Biochemist: A phenylalanine on one of the target's helices stands out at this site, with a leucine, a lysine and an arginine from the binder gathered around its ring. The target is a DUF397 domain-containing protein from Streptomyces.

Its sequence is: MAHERFHQGDGSARYEGPATVVFPDGREAAVIASLMLRLDPSTVPDFSYDRHSTWGGSLTLAGDDEVDLFDAAPGILRLPDGRVGSFMATSGPREAGCSGLGPAPFGQAWDH

The starting design, a 63-residue minibinder, is: SEYYESVFESLLKTIKDLGFVDSREAFAKIVKDAEKNGASDAEKDHIIDKMILFIELKLKRRQ

Predicted complex (target, then binder):
Amino acid sequence: MAHERFHQGDGSARYEGPATVVFPDGREAAVIASLMLRLDPSTVPDFSYDRHSTWGGSLTLAGDDEVDLFDAAPGILRLPDGRVGSFMATSGPREAGCSGLGPAPFGQAWDH
Amino acid sequence: SEYYESVFESLLKTIKDLGFVDSREAFAKIVKDAEKNGASDAEKDHIIDKMILFIELKLKRRQ
């Protein structure tokens, strides 16, 4: 399953593609993620390379798993390249709001 | 700071007392990682807001 990364315009980024949710009990489920990363105006980055930003979006179970995405509260979202981020699911069972709880697992600088 | 330590301890205790032991453990790890990585006050406030939201959402789901 391929994924694509989006450009950063004004310091924001998007990720749409496959991901894995790791639940607090260690179970894993495949999802399709639609996420956005935004700079928080109150924490605008400076030369300290601080990543004060918010991220979130939606997750949808990709298969017929008998799990409730709302149980990923909090959970870990793992991207195909292995990067991870902590999040809290805000709904379920098969579609969930995703609210980030720390650095986003996407949104690294793109150049070209 | 002593303020953030007190608030995090109180929220973690509340989550545990409500019966969400696995969630409490997972939040504790998030807090520990944030402190280890030098999280700003704004980042800590964000985590606190989400822990409060977690409590609100789980109580509402009980109907």

How do the two fit together?

Structural biologist: That ring is the target's Phe70, met by the binder's third helix, which also runs past target Met88, Ser99, Leu101 and His52. The binder's second helix lies against target loops carrying Pro24, Ala73 and Pro74. All structures and outcomes here come from computation, with nothing measured in an experiment. Each trial edits the best design so far, which we call the parent sequence.

Biochemist: What does F27Y do to the binder?

Structural biologist: It comes out about level in the prediction, so the parent sequence stays. Phe27, on the binder's second helix, rests against target Pro74. Tyrosine keeps that contact and reaches target Ala73, while binder Glu43 and Lys50 lose some packing. The added hydroxyl seems tolerated but brings no net benefit.

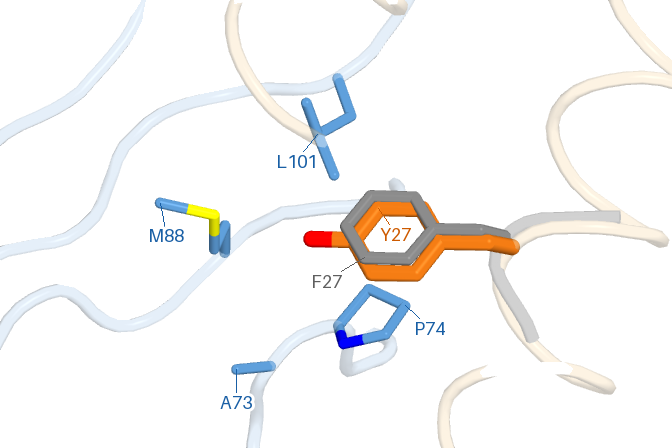
F27Y beside target Ala73 and Pro74, with the old side chain gray, the new one orange and target residues blue. Here and below, any dashes link polar atoms that lie close in one sampled model; some don't hold up in repeat predictions, and the text doesn't count them.

Biochemist: And H46Q, on the third helix?

Structural biologist: It outperforms the start in silico and becomes the parent sequence. Binder His46 hydrogen-bonds to the backbone of target Gly100, whereas glutamine bonds to the backbones of His52 and Gly102. Its flexible amide may help by bridging those two stretches. Binder Asp49 also gains a hydrogen bond to target His52, and binder Glu43 is no longer close to the like-charged target Asp50.

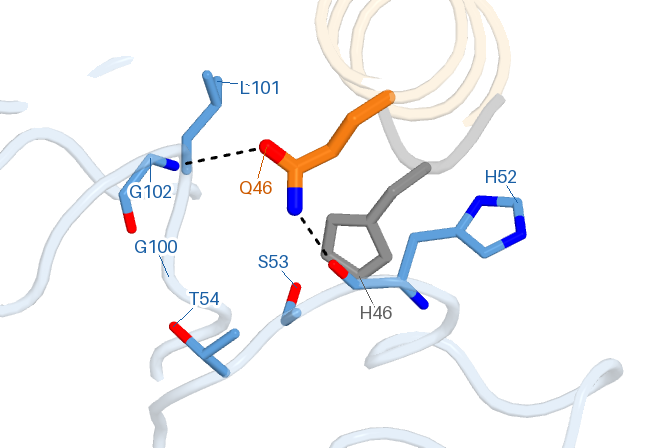
H46Q with target His52, Gly100 and Gly102.

Biochemist: How does K50Y/F54I fare?

Structural biologist: The pair is predicted to bind far more weakly. Binder Lys50 lies along target Ser99 and Leu101 and hydrogen-bonds to Ser53. Tyrosine trades that bond for ones to Ser99 and the Gly100 backbone, while binder Ile54 keeps phenylalanine's partners, target Ala73 and Met88. However, the hydrogen bonds just gained by binder Gln46 and Asp49 disappear. That may be the cost, though neither edit can be blamed alone.

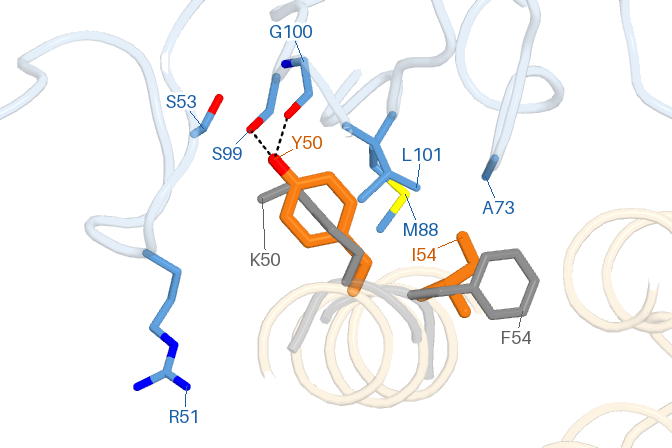
K50Y/F54I among target Ser53, Ala73, Met88, Ser99 and Leu101.

Biochemist: What about A26N/L53F?

Structural biologist: It falls far behind in the prediction. In the parent sequence, binder Ala26 nestles against target Pro24 and Pro74, and binder Leu53 against target Tyr49 and Met88. Both replacements are larger, so crowding is possible, but the variant cannot be placed reliably enough to read its contacts.

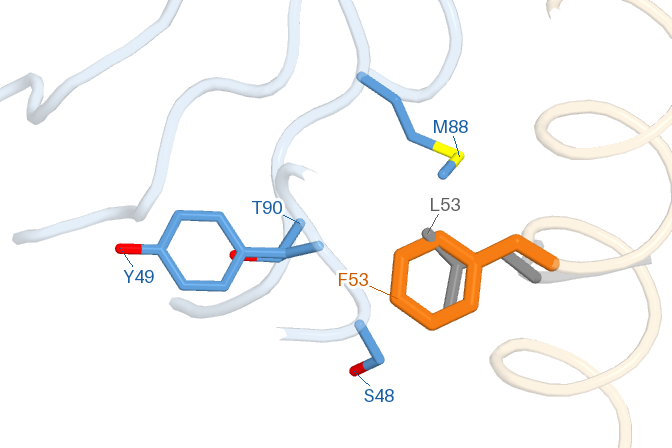
The L53F edit of this pair, near target Tyr49, Met88 and Thr90.

Biochemist: And L53F by itself?

Structural biologist: It underperforms in silico, though less severely. The ring keeps target Tyr49 and Met88 and adds Thr90, but binder Arg61 loses its salt bridge to target Asp68. Extra bulk here may disturb the fit farther along the helix. The comparison also suggests that A26N adds harm of its own in the pair.

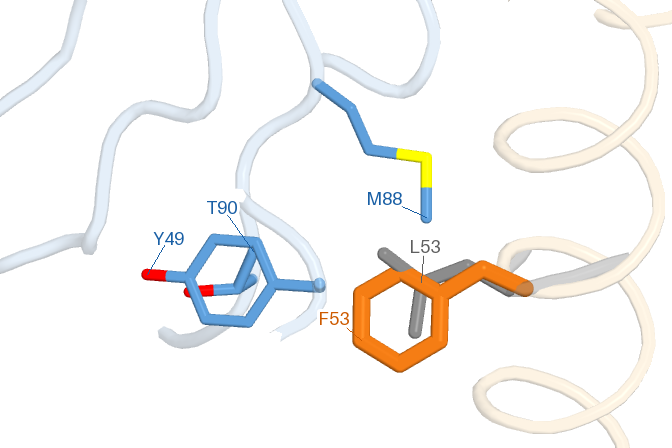
L53F with target Tyr49, Met88 and Thr90.

Biochemist: Where does K58R/R61Y land?

Structural biologist: Ahead in the prediction, and both edits enter the parent sequence. Like the lysine, binder Arg58 leans on target Phe70 and hydrogen-bonds to its backbone, and Tyr61 also lies against that ring. Yet the salt bridges to target Asp71 and Asp68 are gone, along with some packing by binder Ile30 and Leu57. The contacts don't explain the gain, and this trial cannot separate the edits.

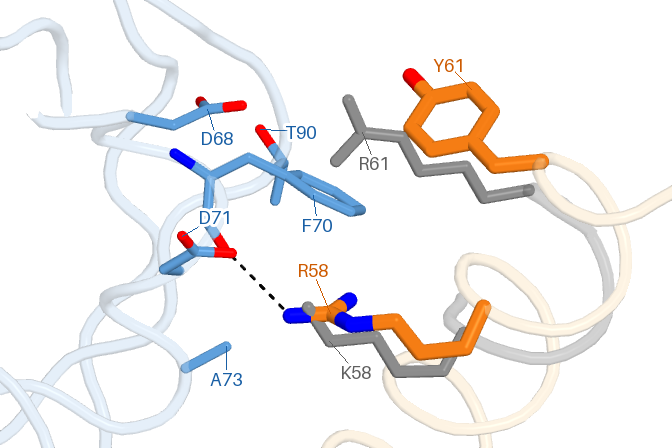
K58R/R61Y around target Phe70, Asp68 and Asp71.

Biochemist: What comes of F27M/K50T?

Structural biologist: Much weaker binding is predicted, and the pair is dropped. Binder Met27 still touches target Pro74, without a ring. Binder Thr50 keeps target Leu101 and exchanges Ser99 for Met88. Threonine is short and branched and sits less comfortably in helices than lysine, but either edit could be responsible.

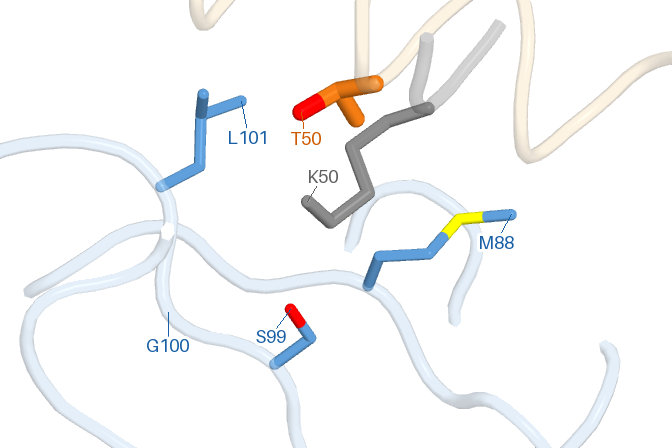
The K50T edit of this pair, with target Met88, Ser99 and Leu101.

Biochemist: How about K50L/F54L?

Structural biologist: It underperforms badly in silico. Binder Lys50 normally reaches target Ser99 and Leu101, and Phe54 covers Ala73 and Met88. Leucine suits a helix and a nonpolar surface, but has neither lysine's reach and charge nor phenylalanine's broad face. No dependable binding arrangement emerges to show which loss matters.

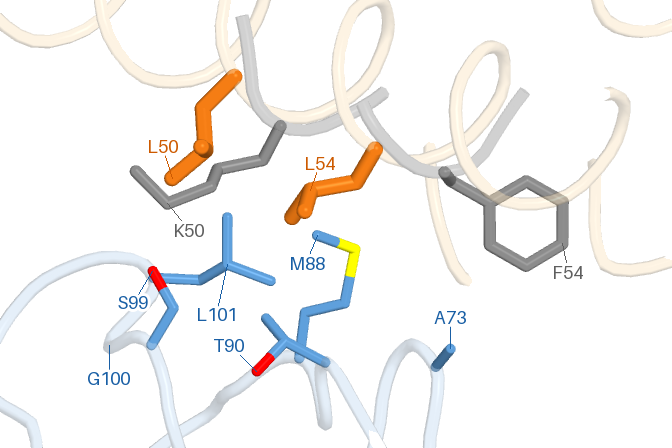
K50L/F54L laid onto the parent sequence's pose, near target Ala73, Met88, Ser99 and Leu101.

Biochemist: And F27L/L57Y?

Structural biologist: This pair comes out far behind in the prediction. It removes the binder's ring beside target Pro74 and puts a bulky, polar-tipped one where binder Leu57 meets target Phe70. The variant's position on the target is too uncertain to say what either new side chain does.

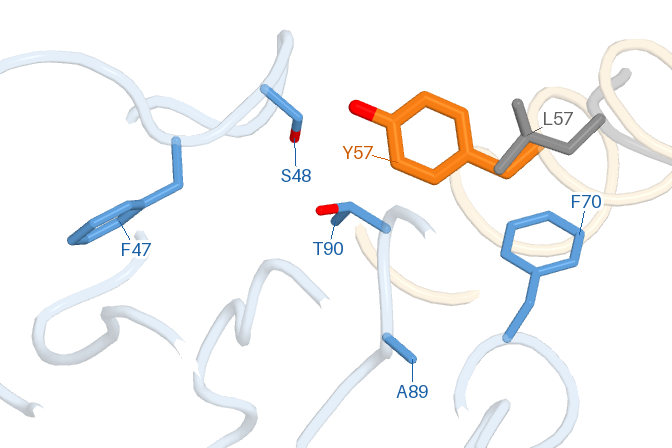
The L57Y edit of this pair, near target Phe70 and Thr90.

Biochemist: What happens with D22F?

Structural biologist: The binder is predicted to hold much more weakly. Its Asp22 sits against target Pro24 and Asp25, so removing the negative charge might look attractive. With phenylalanine, though, the complex cannot be modelled with confidence. A large nonpolar ring may be a poor match for this partly charged loop.

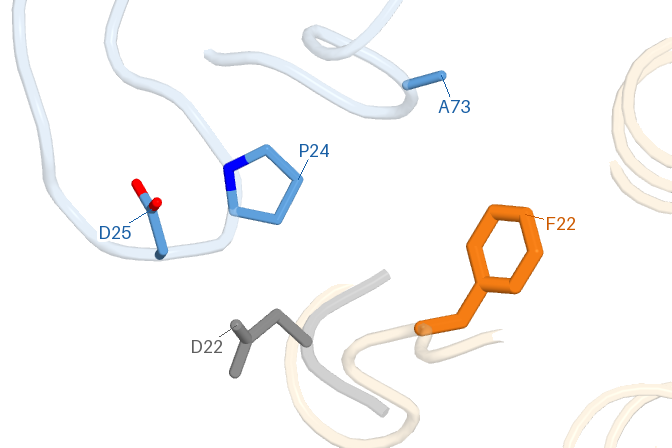
D22F laid onto the parent sequence's pose, beside target Pro24 and Asp25.

Biochemist: What does F27M do alone?

Structural biologist: It underperforms by a wide margin in silico. Methionine still meets target Pro74, but the binder shifts, bringing its Ala34 and Glu43 against target Tyr49 and its Lys50 into a hydrogen bond with the target's Gly100 backbone. A rigid ring may help set the binder's position. This edit suffices for a large loss, leaving the effect of K50T unknown.

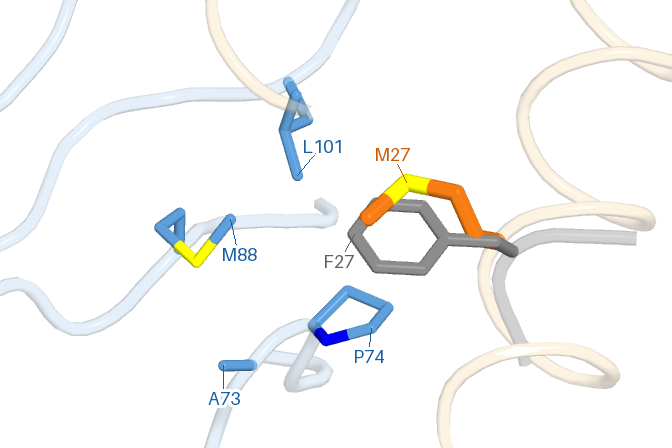
F27M with target Ala73 and Pro74.

Biochemist: And Y61R, which restores the starting residue?

Structural biologist: Tighter binding is predicted, so it joins the parent sequence. Tyrosine and arginine both lie against target Phe70, and no new contact accounts for the gain. Arginine's positive charge may suit the aromatic face and nearby target Asp68. This design differs from the H46Q design only by K58R, which suggests that Arg58 is itself an improvement.

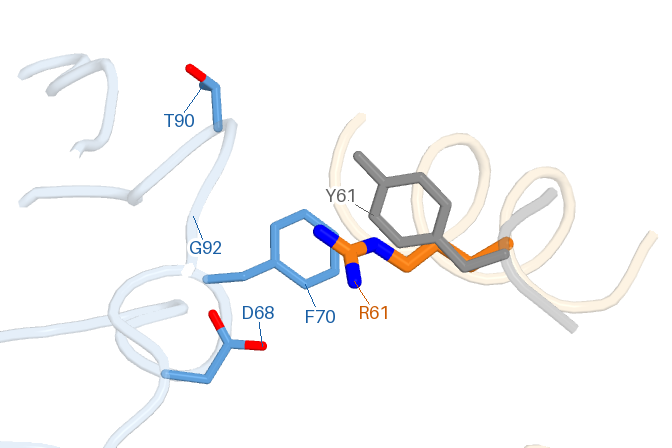
Y61R beside target Phe70 and Asp68.

Biochemist: How does L57R compare?

Structural biologist: It comes out behind in the prediction. Binder Leu57 fits against target Phe70 and Thr90. Arginine keeps Phe70 and replaces the Thr90 packing with a hydrogen bond to its backbone. That bond probably doesn't repay the loss of a compact nonpolar side chain, especially with binder Arg58 and Arg61 already supplying positive charge.

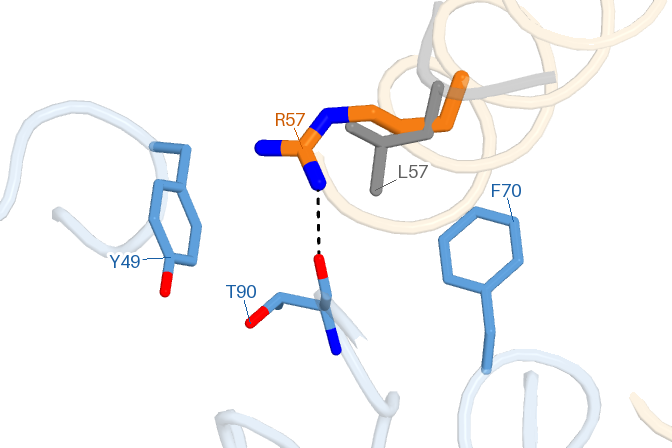
L57R with target Phe70 and Thr90.

Biochemist: What is the result for F27A?

Structural biologist: A large drop in predicted binding. Alanine still touches target Pro74, and binder Ala26 picks up target Pro24. A methyl group covers much less surface than a ring, however, so keeping the same partner need not mean keeping the same fit.

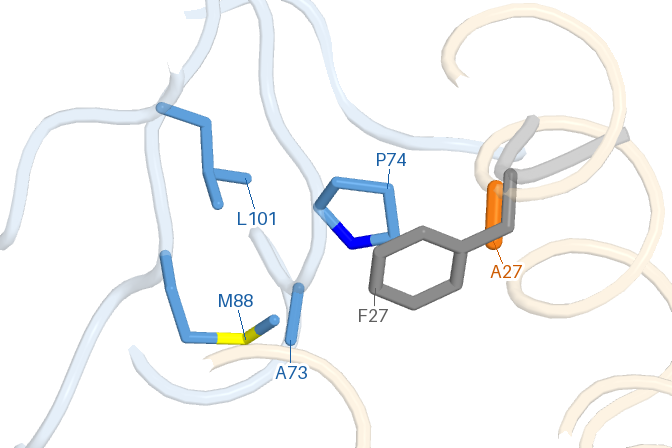
F27A near target Ala73 and Pro74.

Biochemist: And A26E/Q46M?

Structural biologist: The pair underperforms the parent sequence in silico. Binder Glu26 touches target Pro24 as well as Pro74. Binder Met46 only grazes target Ser53 and Thr54, and its side chain cannot replace glutamine's hydrogen bonds to the His52 and Gly102 backbones. Losing those is a plausible cause, although the added charge at position 26 could contribute.

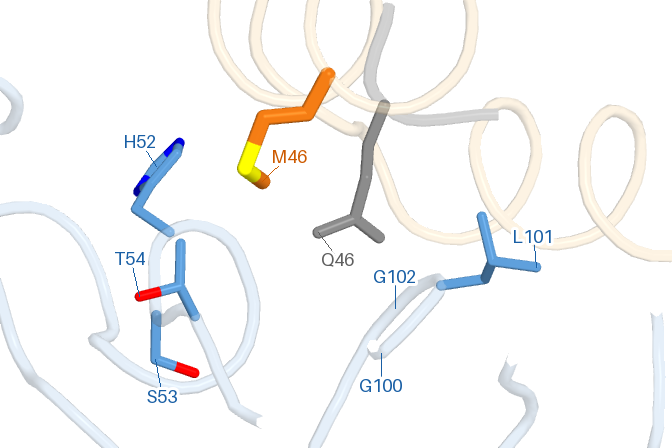
The Q46M edit of this pair, near target His52, Ser53, Thr54 and Gly102.

Biochemist: How does F27L do without a second edit?

Structural biologist: It is predicted to bind far more weakly. Leucine retains target Pro74 and binder Ile30 gains target Ser86, while binder Asp22 leaves target Asp25 and binder Gln46 leaves target Leu101. With methionine and alanine also costly and tyrosine neutral, the position appears to need an aromatic ring. Such rings stack well against proline.

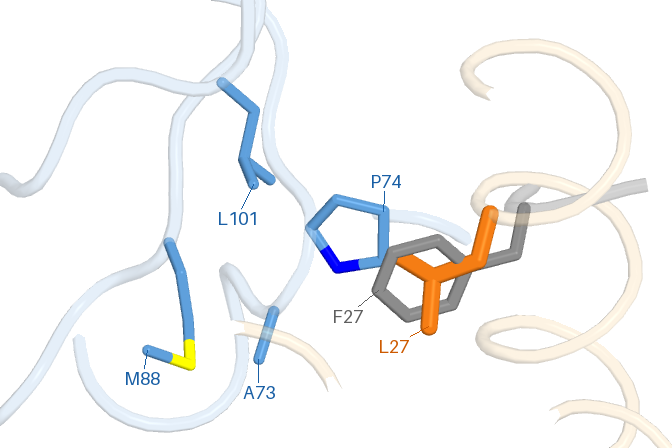
F27L with target Ala73 and Pro74.

Biochemist: What about R58L?

Structural biologist: The prediction puts it far behind. Leucine still touches target Phe70 but cannot make arginine's hydrogen bond to that residue's backbone, and binder Lys50 loses target Met88. Lysine and arginine both supply that bond, so a long side chain with a positively charged donor tip seems important here.

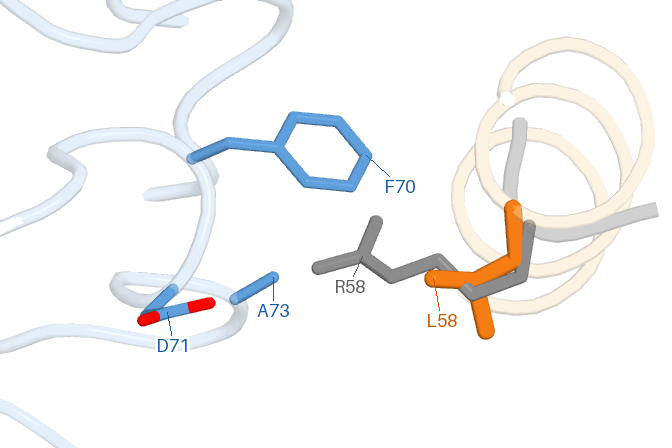
R58L beside target Phe70 and Asp71.

Biochemist: And D22F/L53W?

Structural biologist: It underperforms heavily in silico. Large rings replace binder Asp22, beside target Pro24 and Asp25, and binder Leu53, against target Met88. No trustworthy complex results. Since D22F alone is very costly in an earlier parent sequence, this says little about the tryptophan.

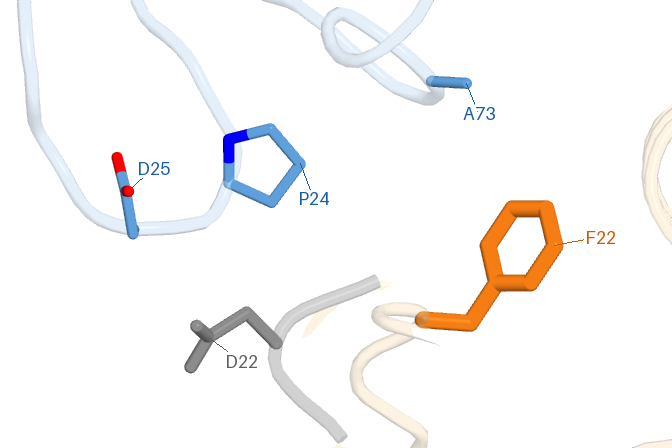
The D22F edit of this pair, laid onto the parent sequence's pose near target Pro24 and Asp25.

Biochemist: How does V21P/Q46H turn out?

Structural biologist: It is predicted to bind more tightly, and both edits are kept. Neither valine nor proline at binder position 21 makes steady contact with the target, though proline could stiffen the beginning of the second helix. Binder His46 rests against target His52 and Ser53 and hydrogen-bonds to their backbones and that of Gly100, while glutamine's bond to Gly102 goes. The charge clash between binder Asp22 and target Asp25 also eases. Histidine trails glutamine in the starting design, so its merit may depend on its surroundings, and neither edit earns the credit alone.

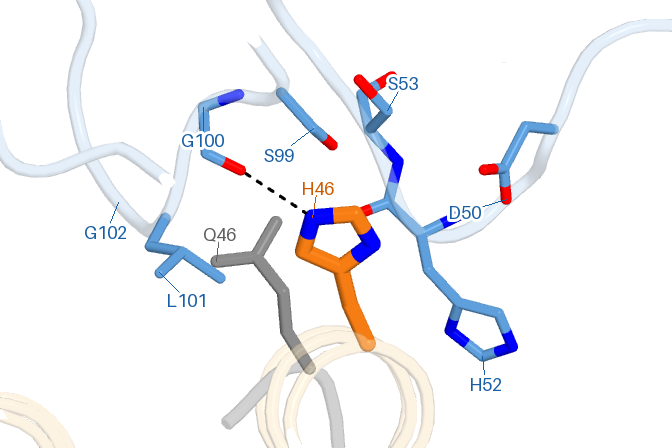
The Q46H edit of this pair, with target His52, Ser53 and Gly100.

Biochemist: Which design is best overall?

Structural biologist: That one, which comes out far ahead of the start in the prediction, with a confidently modelled interface. Positions 46 and 61 are back to their starting residues, so the net change is V21P/K58R.

Its sequence is: SEYYESVFESLLKTIKDLGFPDSREAFAKIVKDAEKNGASDAEKDHIIDKMILFIELRLKRRQ

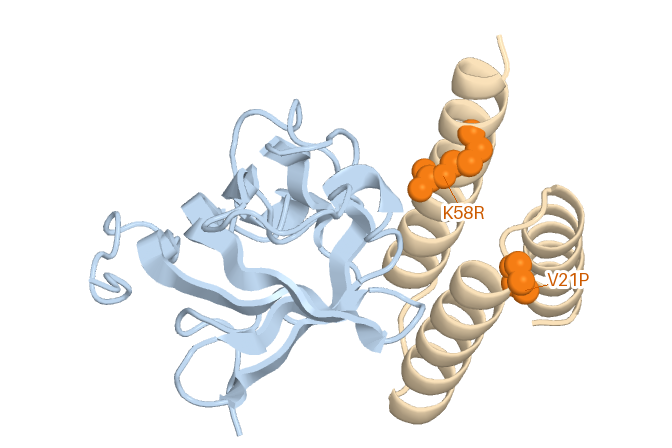
The final complex, with the target pale blue, the binder pale orange and the side chains that differ from the start as orange spheres.

Biochemist: So what does this target want from a binder?

Structural biologist: The predictions favor an aromatic ring at binder position 27 against target Pro74, with Ala26 and Ile30 alongside. Around target Phe70, they favor leucine at 57, arginine at 58 to reach the backbone, and arginine at 61, which forms a salt bridge with target Asp68 in the final model. Binder position 46 does best with a hydrogen-bonding side chain, histidine or glutamine, facing the backbone around target His52 and Gly100. Proline at 21 accompanies histidine in the best design.

Across target Met88, Ser99, Leu101 and Ala73, the favored binder residues remain Lys50, Leu53 and Phe54, although positions 50 and 54 are only changed in paired edits. The predictions argue against losing the ring at 27, placing phenylalanine at 22 or 53, adding positive charge at 57, or giving up the hydrogen bond at 58.